Student: The target is a MarR family transcriptional regulator from Actinomycetes.

Its sequence is: MPHEGVEQDEHERDHLLREIERLNGQMEEAVLAALLQYLIRMNLTIPQLRVLMLLVTSEKGATGRDLAAAFDVSMASMSTMLDRLVSQGVAARTLDPDDHRVRRVHATPLGTSVTRRLLVTRPFRSDILAHLRVEDLRALEQGFRAVSEQITRMDGKE

The starting binder is: SKEEIEELRSIEEKAGKAFEKVIKHVEESGREGAEEIREQLLNMKNYLKELIALLIEEAEEEE

This is the structural model for those sequences.
Amino acid sequence: MPHEGVEQDEHERDHLLREIERLNGQMEEAVLAALLQYLIRMNLTIPQLRVLMLLVTSEKGATGRDLAAAFDVSMASMSTMLDRLVSQGVAARTLDPDDHRVRRVHATPLGTSVTRRLLVTRPFRSDILAHLRVEDLRALEQGFRAVSEQITRMDGKE
Amino acid sequence: SKEEIEELRSIEEKAGKAFEKVIKHVEESGREGAEEIREQLLNMKNYLKELIALLIEEAEEEE
Repeated sequence: MPHEGVEQDEHERDHLLREIERLNGQMEEAVLAALLQYLIRMNLTIPQLRVLMLLVTSEKGATGRDLAAAFDVSMASMSTMLDRLVSQGVAARTLDPDDHRVRRVHATPLGTSVTRRLLVTRPFRSDILAHLRVEDLRALEQGFRAVSEQITRMDGKE
Repeated sequence: SKEEIEELRSIEEKAGKAFEKVIKHVEESGREGAEEIREQLLNMKNYLKELIALLIEEAEEEE
């Protein structure tokens, strides 16, 4: 419902911005917690994680030969590392479309999710959102709140 | 559980549409700083999608 007072719109705007910032922070904490859970469960060694991070940045994927050279390990050692990553579901092998004798390894969507926070982090900027219309802030807050409420229900296991 | 997964997907769709609508409003406004606002909104949308995907994976493990 529209209100006539500028004072009421400023209060609602401030409230929405604070709630959006708070809810976004909860989302970021939940993502970090989930990623740590995956890392613990996978029990990956530091070299295995480094291989996965390289795969996430490779558009065409990489061959086992190139990976073994890049990490200065034997082909046998790299094959074992890649088998572990594939068995964990964070990497996959495909045939090179230009040369079917070549197999490439690439990160899966899960592998990308596990490593994304380690590669790039951008701070939340609520000052940028202060320029949005109140109706747009309402829409964003409702979307965030729906996610936050679902997380709470799953944590509470009612 | 399957109910939790379906609920998560419904929430992702609704929240995603809200982000898309707001992004469209920002693009149509022509306001100064629109590109920076758009980038921030896309980042927030992508974080939400990542979180939902991770929660779905967790819910599938409990089957």

All structures and binding outcomes here are predictions, with no measurements behind them.

What happens when the binder's Ala59 is changed to Ile?

Tutor: The design is predicted to bind about as well as the starting binder, which remains our reference, the best design so far. Ala59, late in the second helix, only grazes the target's Met154. The larger Ile rests against it, but that extra hydrophobic contact seems to add little.

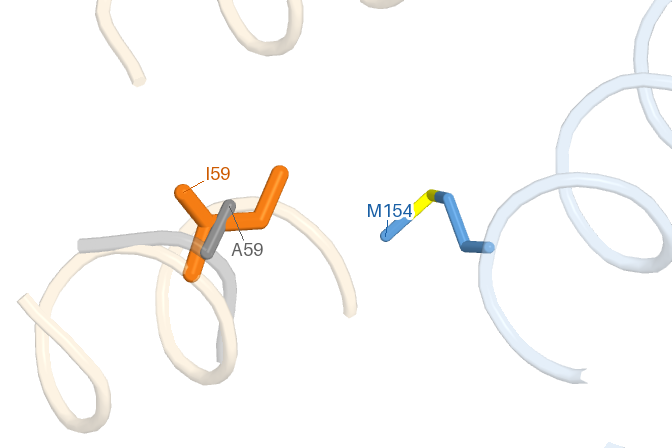
Ala59 to Ile beside the target's Met154, with the old side chain gray, the new one orange and target residues blue. Throughout, dashed lines are the polar contacts of just the one model drawn; some don't hold up in repeat predictions, and the text doesn't count them.

Student: What about Glu7 to Arg, in the first helix?

Tutor: Predicted binding hardly moves. Glu7 lies against the target's Gln150 and forms a salt bridge with its Arg153. Arg touches both but puts positive charge beside positive charge, and the bridge from binder Glu39 to target Arg122 also disappears. Neither bridge appears essential, perhaps because water weakens exposed charge pairs.

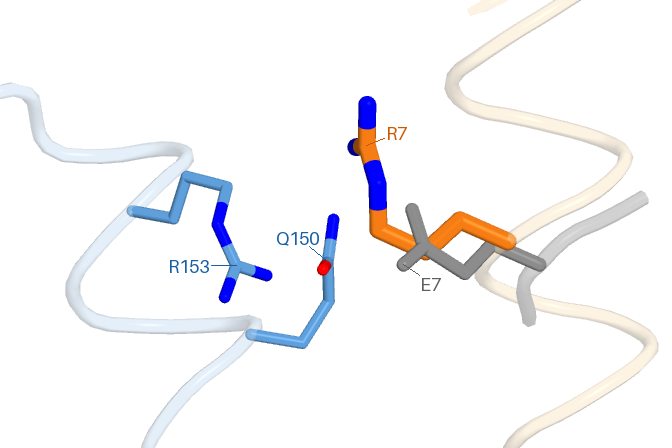
Glu7 to Arg, with the target's Gln150 and Arg153.

Student: And Leu8 to Arg, next door?

Tutor: No real change in binding is predicted. Leu8 contacts the target's Gln150 and Met154, while Arg keeps only Met154, and several contacts shift along the binder's second helix. Arg's long carbon stem may stand in for part of the leucine.

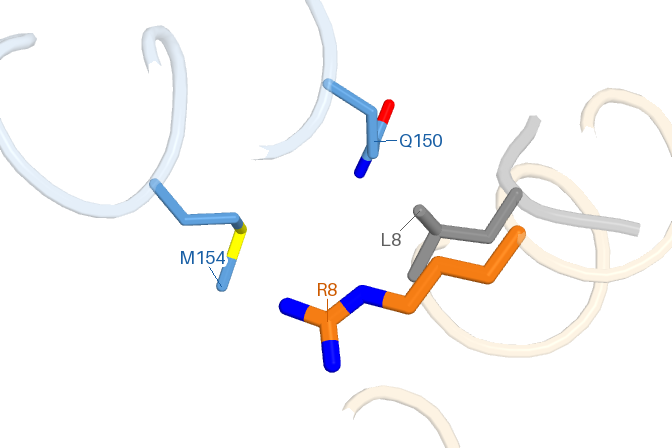
Leu8 to Arg, with the target's Gln150 and Met154.

Student: How does Leu8 to Met compare?

Tutor: It also comes out level with the reference in predicted binding. Met preserves both of leucine's target contacts, as suits a similar hydrophobic side chain. Elsewhere, binder Glu4 gains a salt bridge to target Lys157 while Glu39 loses its own. With Arg tolerated too, position 8 looks permissive.

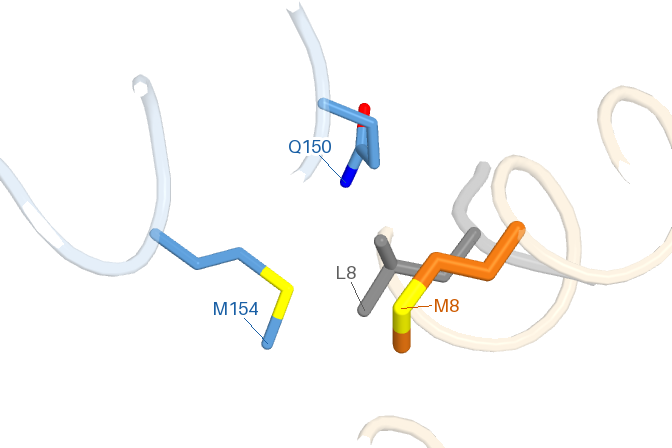
Leu8 to Met, alongside the target's Gln150 and Met154.

Student: What does His25 to Tyr do?

Tutor: This design is predicted to bind worse, so the reference stands. His25, in the first helix, sits against the target's Arg133 and Asp136 and hydrogen bonds to both. With Tyr, the binder cannot be placed reliably, so its new contacts are unknown. Plausibly the longer ring cannot reproduce histidine's hydrogen bonds in that space.

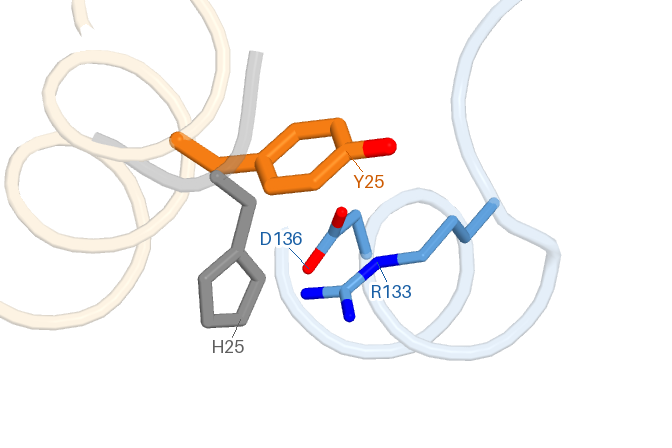
His25 to Tyr, with the target's Arg133 and Asp136.

Student: What about Glu50 to Leu, in the second helix?

Tutor: It is predicted to bind far better, and it becomes the reference. Glu50 only brushes the target's Ser113 and Arg116, whereas Leu settles against its Val31 and Ser113. Binder Gln40 also gains contact with target Phe124 and Ile128, and binder Glu4 with target Met154. The likely reason is that a charge with no good partner gives way to a side chain suited to a partly hydrophobic surface.

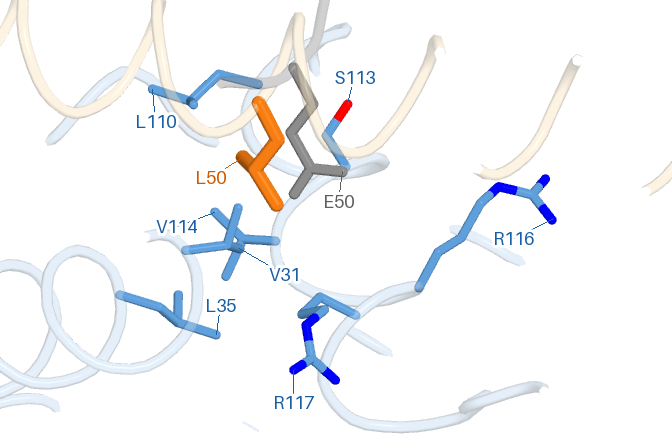
Glu50 to Leu, among target residues including Val31, Ser113, Arg116 and Arg117.

Student: With Leu50 in place, what comes of Glu4 to Asp?

Tutor: The prediction is a tie with the new reference. Both acids, near the binder's N-terminus, touch the target's Met154, and Asp adds a hydrogen bond to its Gln150. Binder Leu41 meanwhile loses contact with target Leu140. The mutation is not kept.

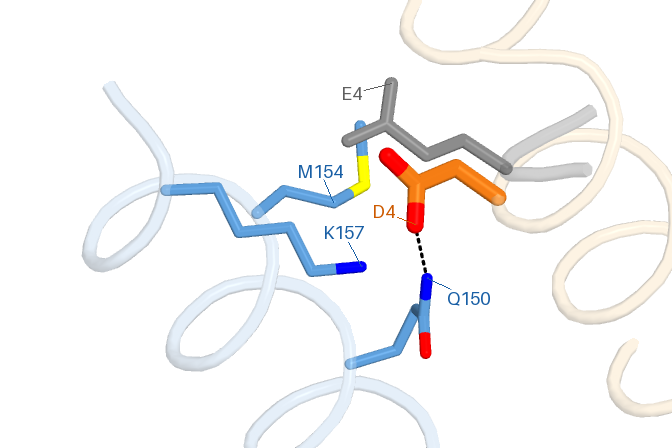
Glu4 to Asp, with the target's Gln150, Met154 and Lys157.

Student: And Ala18 to Asn, midway along the first helix?

Tutor: Binding is predicted to stay much the same. Asn retains alanine's contact with the target's Ala139 and adds a hydrogen bond to that residue's backbone. However, binder Val22 loses target Leu132, and binder Leu41 loses target Leu129. Those losses might offset the new bond.

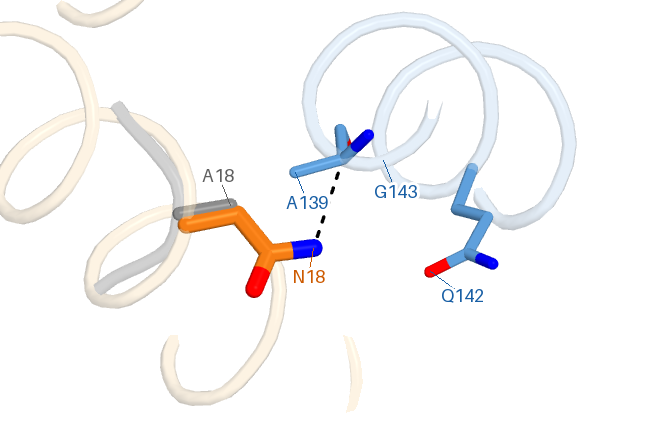
Ala18 to Asn, with the target's Ala139, Gln142 and Gly143.

Student: How does Glu36 to Trp fare?

Tutor: Far worse binding is predicted, and the mutation is dropped. Glu36, early in the second helix, forms a salt bridge with the target's Arg125 and leans on its Ile128. Trp keeps Ile128 but cannot supply the charge. Binder Gln40 also loses its contacts with target Phe124 and Arg125, including a hydrogen bond to the Arg125 backbone. Despite some gains elsewhere, this suggests that the acid supports a local network, though the bulk of Trp may share the blame.

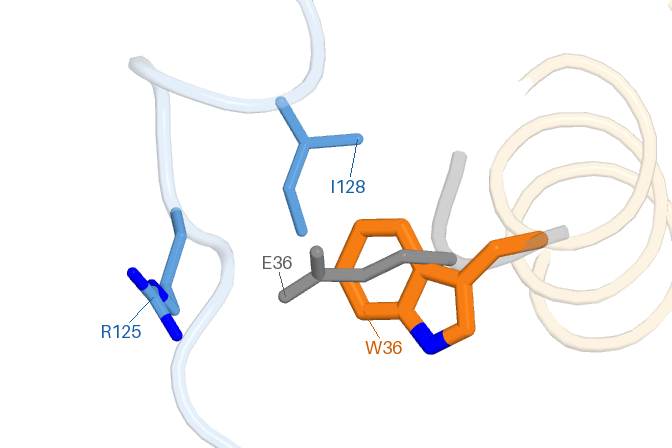
Glu36 to Trp, with the target's Arg125 and Ile128.

Student: What happens with Tyr47 to Asp, in the same helix?

Tutor: The design is predicted to bind better, so Asp47 joins Leu50 in the reference. Tyr47 lies against the target's Met27, Glu28 and Arg117 and hydrogen bonds to the backbone of its Val120. Asp gives up that bond, still touches Met27 and Arg117, and picks up the target's Val31 as Leu50 loses it. It also forms a salt bridge with Arg117, which probably outweighs having the negative Glu28 nearby.

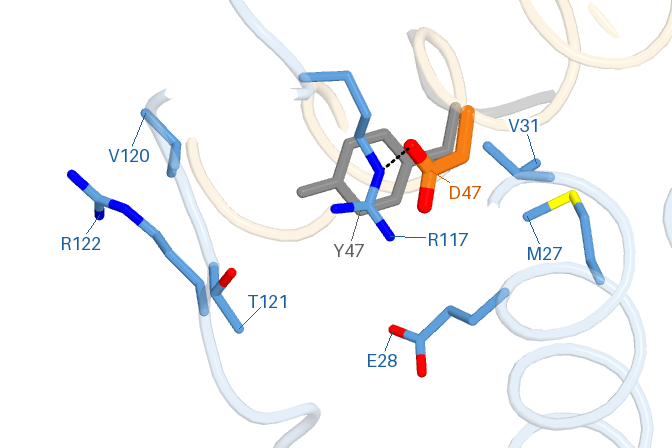
Tyr47 to Asp, among target residues including Met27, Glu28, Val31, Arg117 and Val120.

Student: What does Ala18 to Asn do on this background?

Tutor: Once more, predicted binding is essentially unchanged. Asn touches the target's Ala139 and hydrogen bonds to its backbone, this time without losses elsewhere. So those earlier losses may not be the explanation. The bond may simply repay the cost of taking the amide out of water.

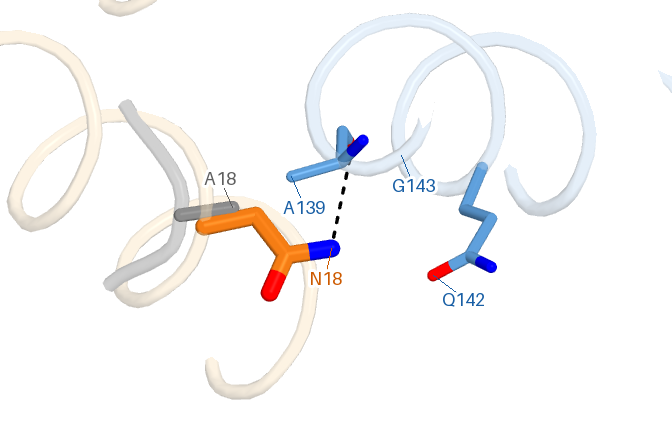
Ala18 to Asn in the binder carrying Asp47 and Leu50, with the target's Ala139, Gln142 and Gly143.

Student: And Leu41 to Pro, within the second helix?

Tutor: It is predicted to bind on a par with the reference. Leu41 contacts the target's Leu140, which Pro scarcely reaches. Binder Phe19, Ile37 and Gln40 gain contacts, while Glu4, Glu7 and Leu8 lose some. Proline usually disrupts helices, and these shifts do not clearly explain why it is tolerated. Leu41 stays.

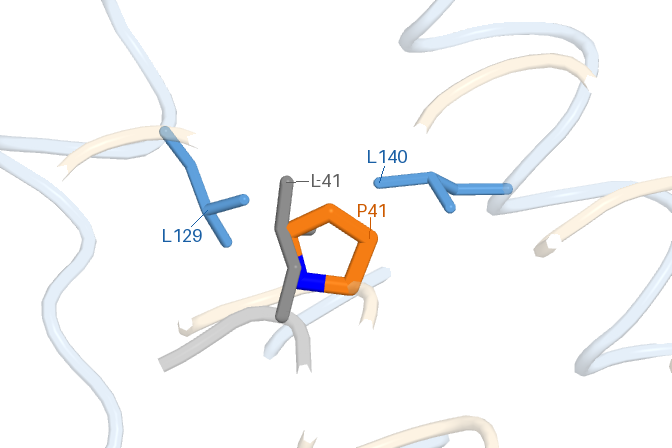
Leu41 to Pro, with the target's Leu129 and Leu140.

Student: What about Ile11 to Ala, in the first helix?

Tutor: Neither better nor worse binding is predicted. Ile11 touches the target's Ala146, Val147 and Gln150, and Ala still reaches the first two. Binder Glu7 gains a hydrogen bond to Gln150, and binder Leu48 meets target Phe144, which may compensate for the smaller side chain.

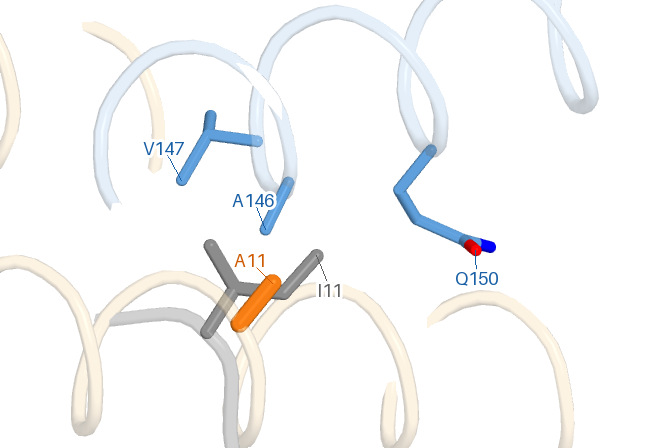
Ile11 to Ala, with the target's Ala146, Val147 and Gln150.

Student: How about Asn43 to Gly?

Tutor: That leaves predicted binding about where it is. Asn43, in the second helix, rests on the target's Arg122. Gly has no side chain and nearly loses that contact, while binder Leu50 gains target Val114. The Asn contact seems dispensable.

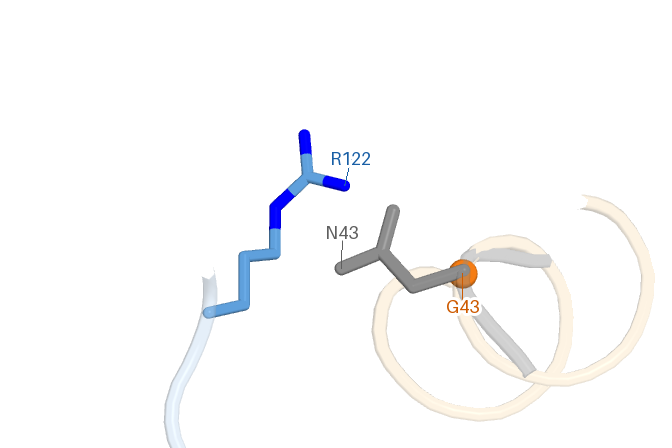
Asn43 to Gly, with the target's Arg122.

Student: Returning to position 11, what does Ile11 to His do?

Tutor: This design is expected to match the reference in binding. His keeps isoleucine's contacts with the target's Ala146, Val147 and Gln150. Binder Glu4 and Leu8 gain contacts nearby, while binder Met44 loses target Leu129. Since both Ala and a polar ring are accepted, the site seems undemanding about size and polarity.

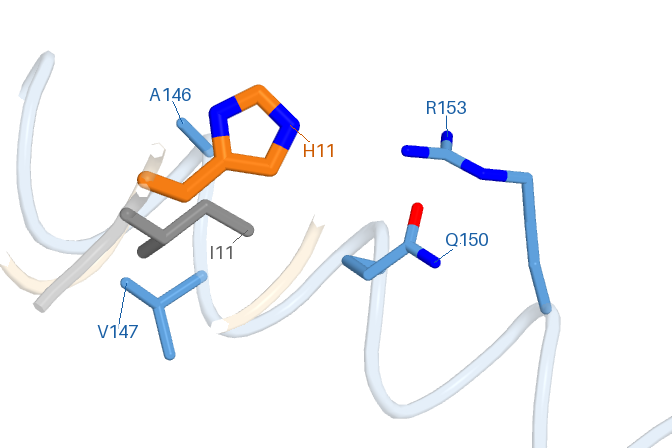
Ile11 to His, with the target's Ala146, Val147, Gln150 and Arg153.

Student: What is the result of Glu7 to Thr?

Tutor: Predicted binding holds steady. In the current reference, Glu7 touches the target's Gln150 but has no salt bridge to its Arg153. The shorter, neutral Thr keeps the Gln150 contact, so there is apparently little to lose by removing the charge.

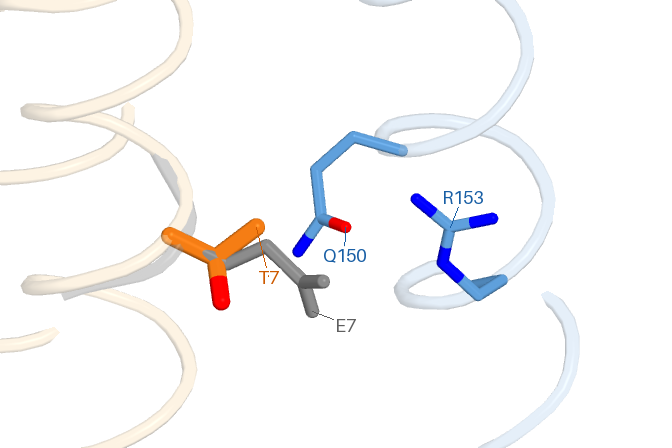
Glu7 to Thr, near the target's Gln150 and Arg153.

Student: And Glu7 to His?

Tutor: Again the predicted difference in binding is negligible. His makes only glancing contact with the target's Gln150, and binder Glu4 slips off target Met154. Together with Arg and Thr, this suggests that position 7 contributes little.

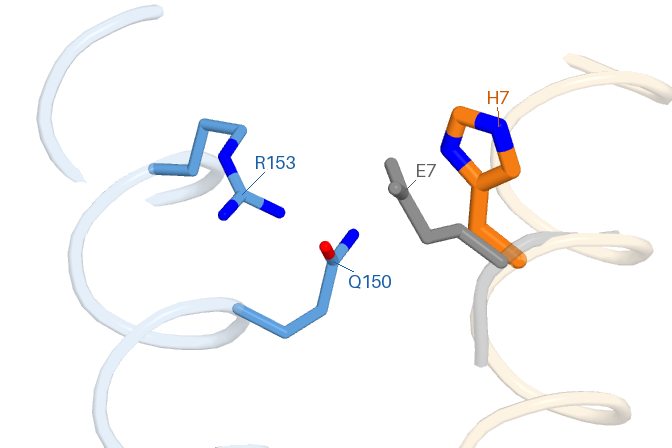
Glu7 to His, near the target's Gln150 and Arg153.

Student: What happens with Glu57 to Leu, in the second helix?

Tutor: It is predicted to bind about equally well, so the reference is unchanged. Glu57 touches the target's Leu110, and Leu keeps that contact while adding its Tyr38. The same swap helps at position 50, but this site may be too near the edge of the interface to reward it.

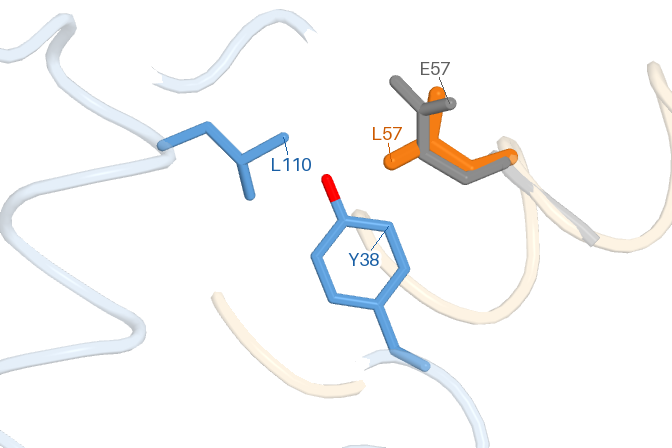
Glu57 to Leu, with the target's Tyr38 and Leu110.

Student: Which design is best overall?

Tutor: The one carrying Glu50 to Leu and Tyr47 to Asp. It is predicted to bind far better than the starting binder, and its interface is modelled with confidence.

Its sequence is: SKEEIEELRSIEEKAGKAFEKVIKHVEESGREGAEEIREQLLNMKNDLKLLIALLIEEAEEEE

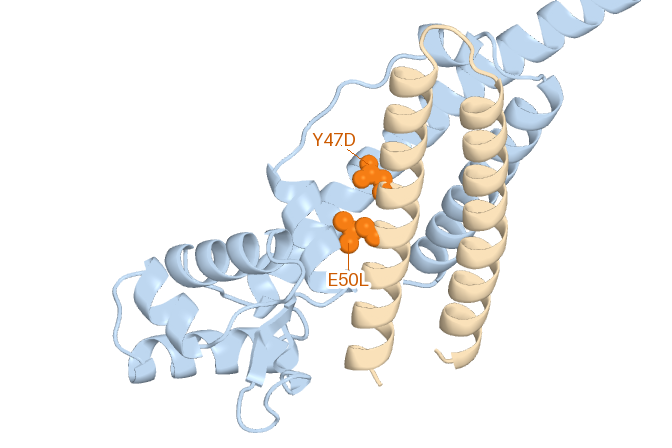
The final complex, with the target pale blue, the binder pale orange and the changed side chains, Asp47 and Leu50, as orange spheres.

Student: So what does this target want from a binder?

Tutor: The predictions favor two helices with a hydrophobic face and a few well-placed polar groups. On the first helix, binder Phe19 and Val22 cover the target's surface around Leu132, Leu140 and Phe144. On the second, binder Met44, Leu48, Leu51 and Leu54 follow a stretch that includes target Phe124, Met27, Val31 and Tyr38. None of these binder residues is mutated here, so their importance is inferred from contacts alone.

The mutations give clearer evidence at other binder positions. Position 50 favors hydrophobic Leu over Glu, beside the target's Ser113 and Arg117. Position 47 favors a short acid that pairs with that arginine. Position 36 favors keeping Glu for the target's Arg125, with binder Gln40 alongside, and position 25 favors keeping His against the target's Arg133 and Asp136.

The changes to avoid, by these predictions, are Trp at 36 and Tyr at 25, where larger aromatics replace well-matched polar side chains. Binder positions 4, 7, 8, 11, 18, 41, 43, 57 and 59 tolerate the substitutions tried, but an extra contact or hydrogen bond there brings no clear gain in predicted binding.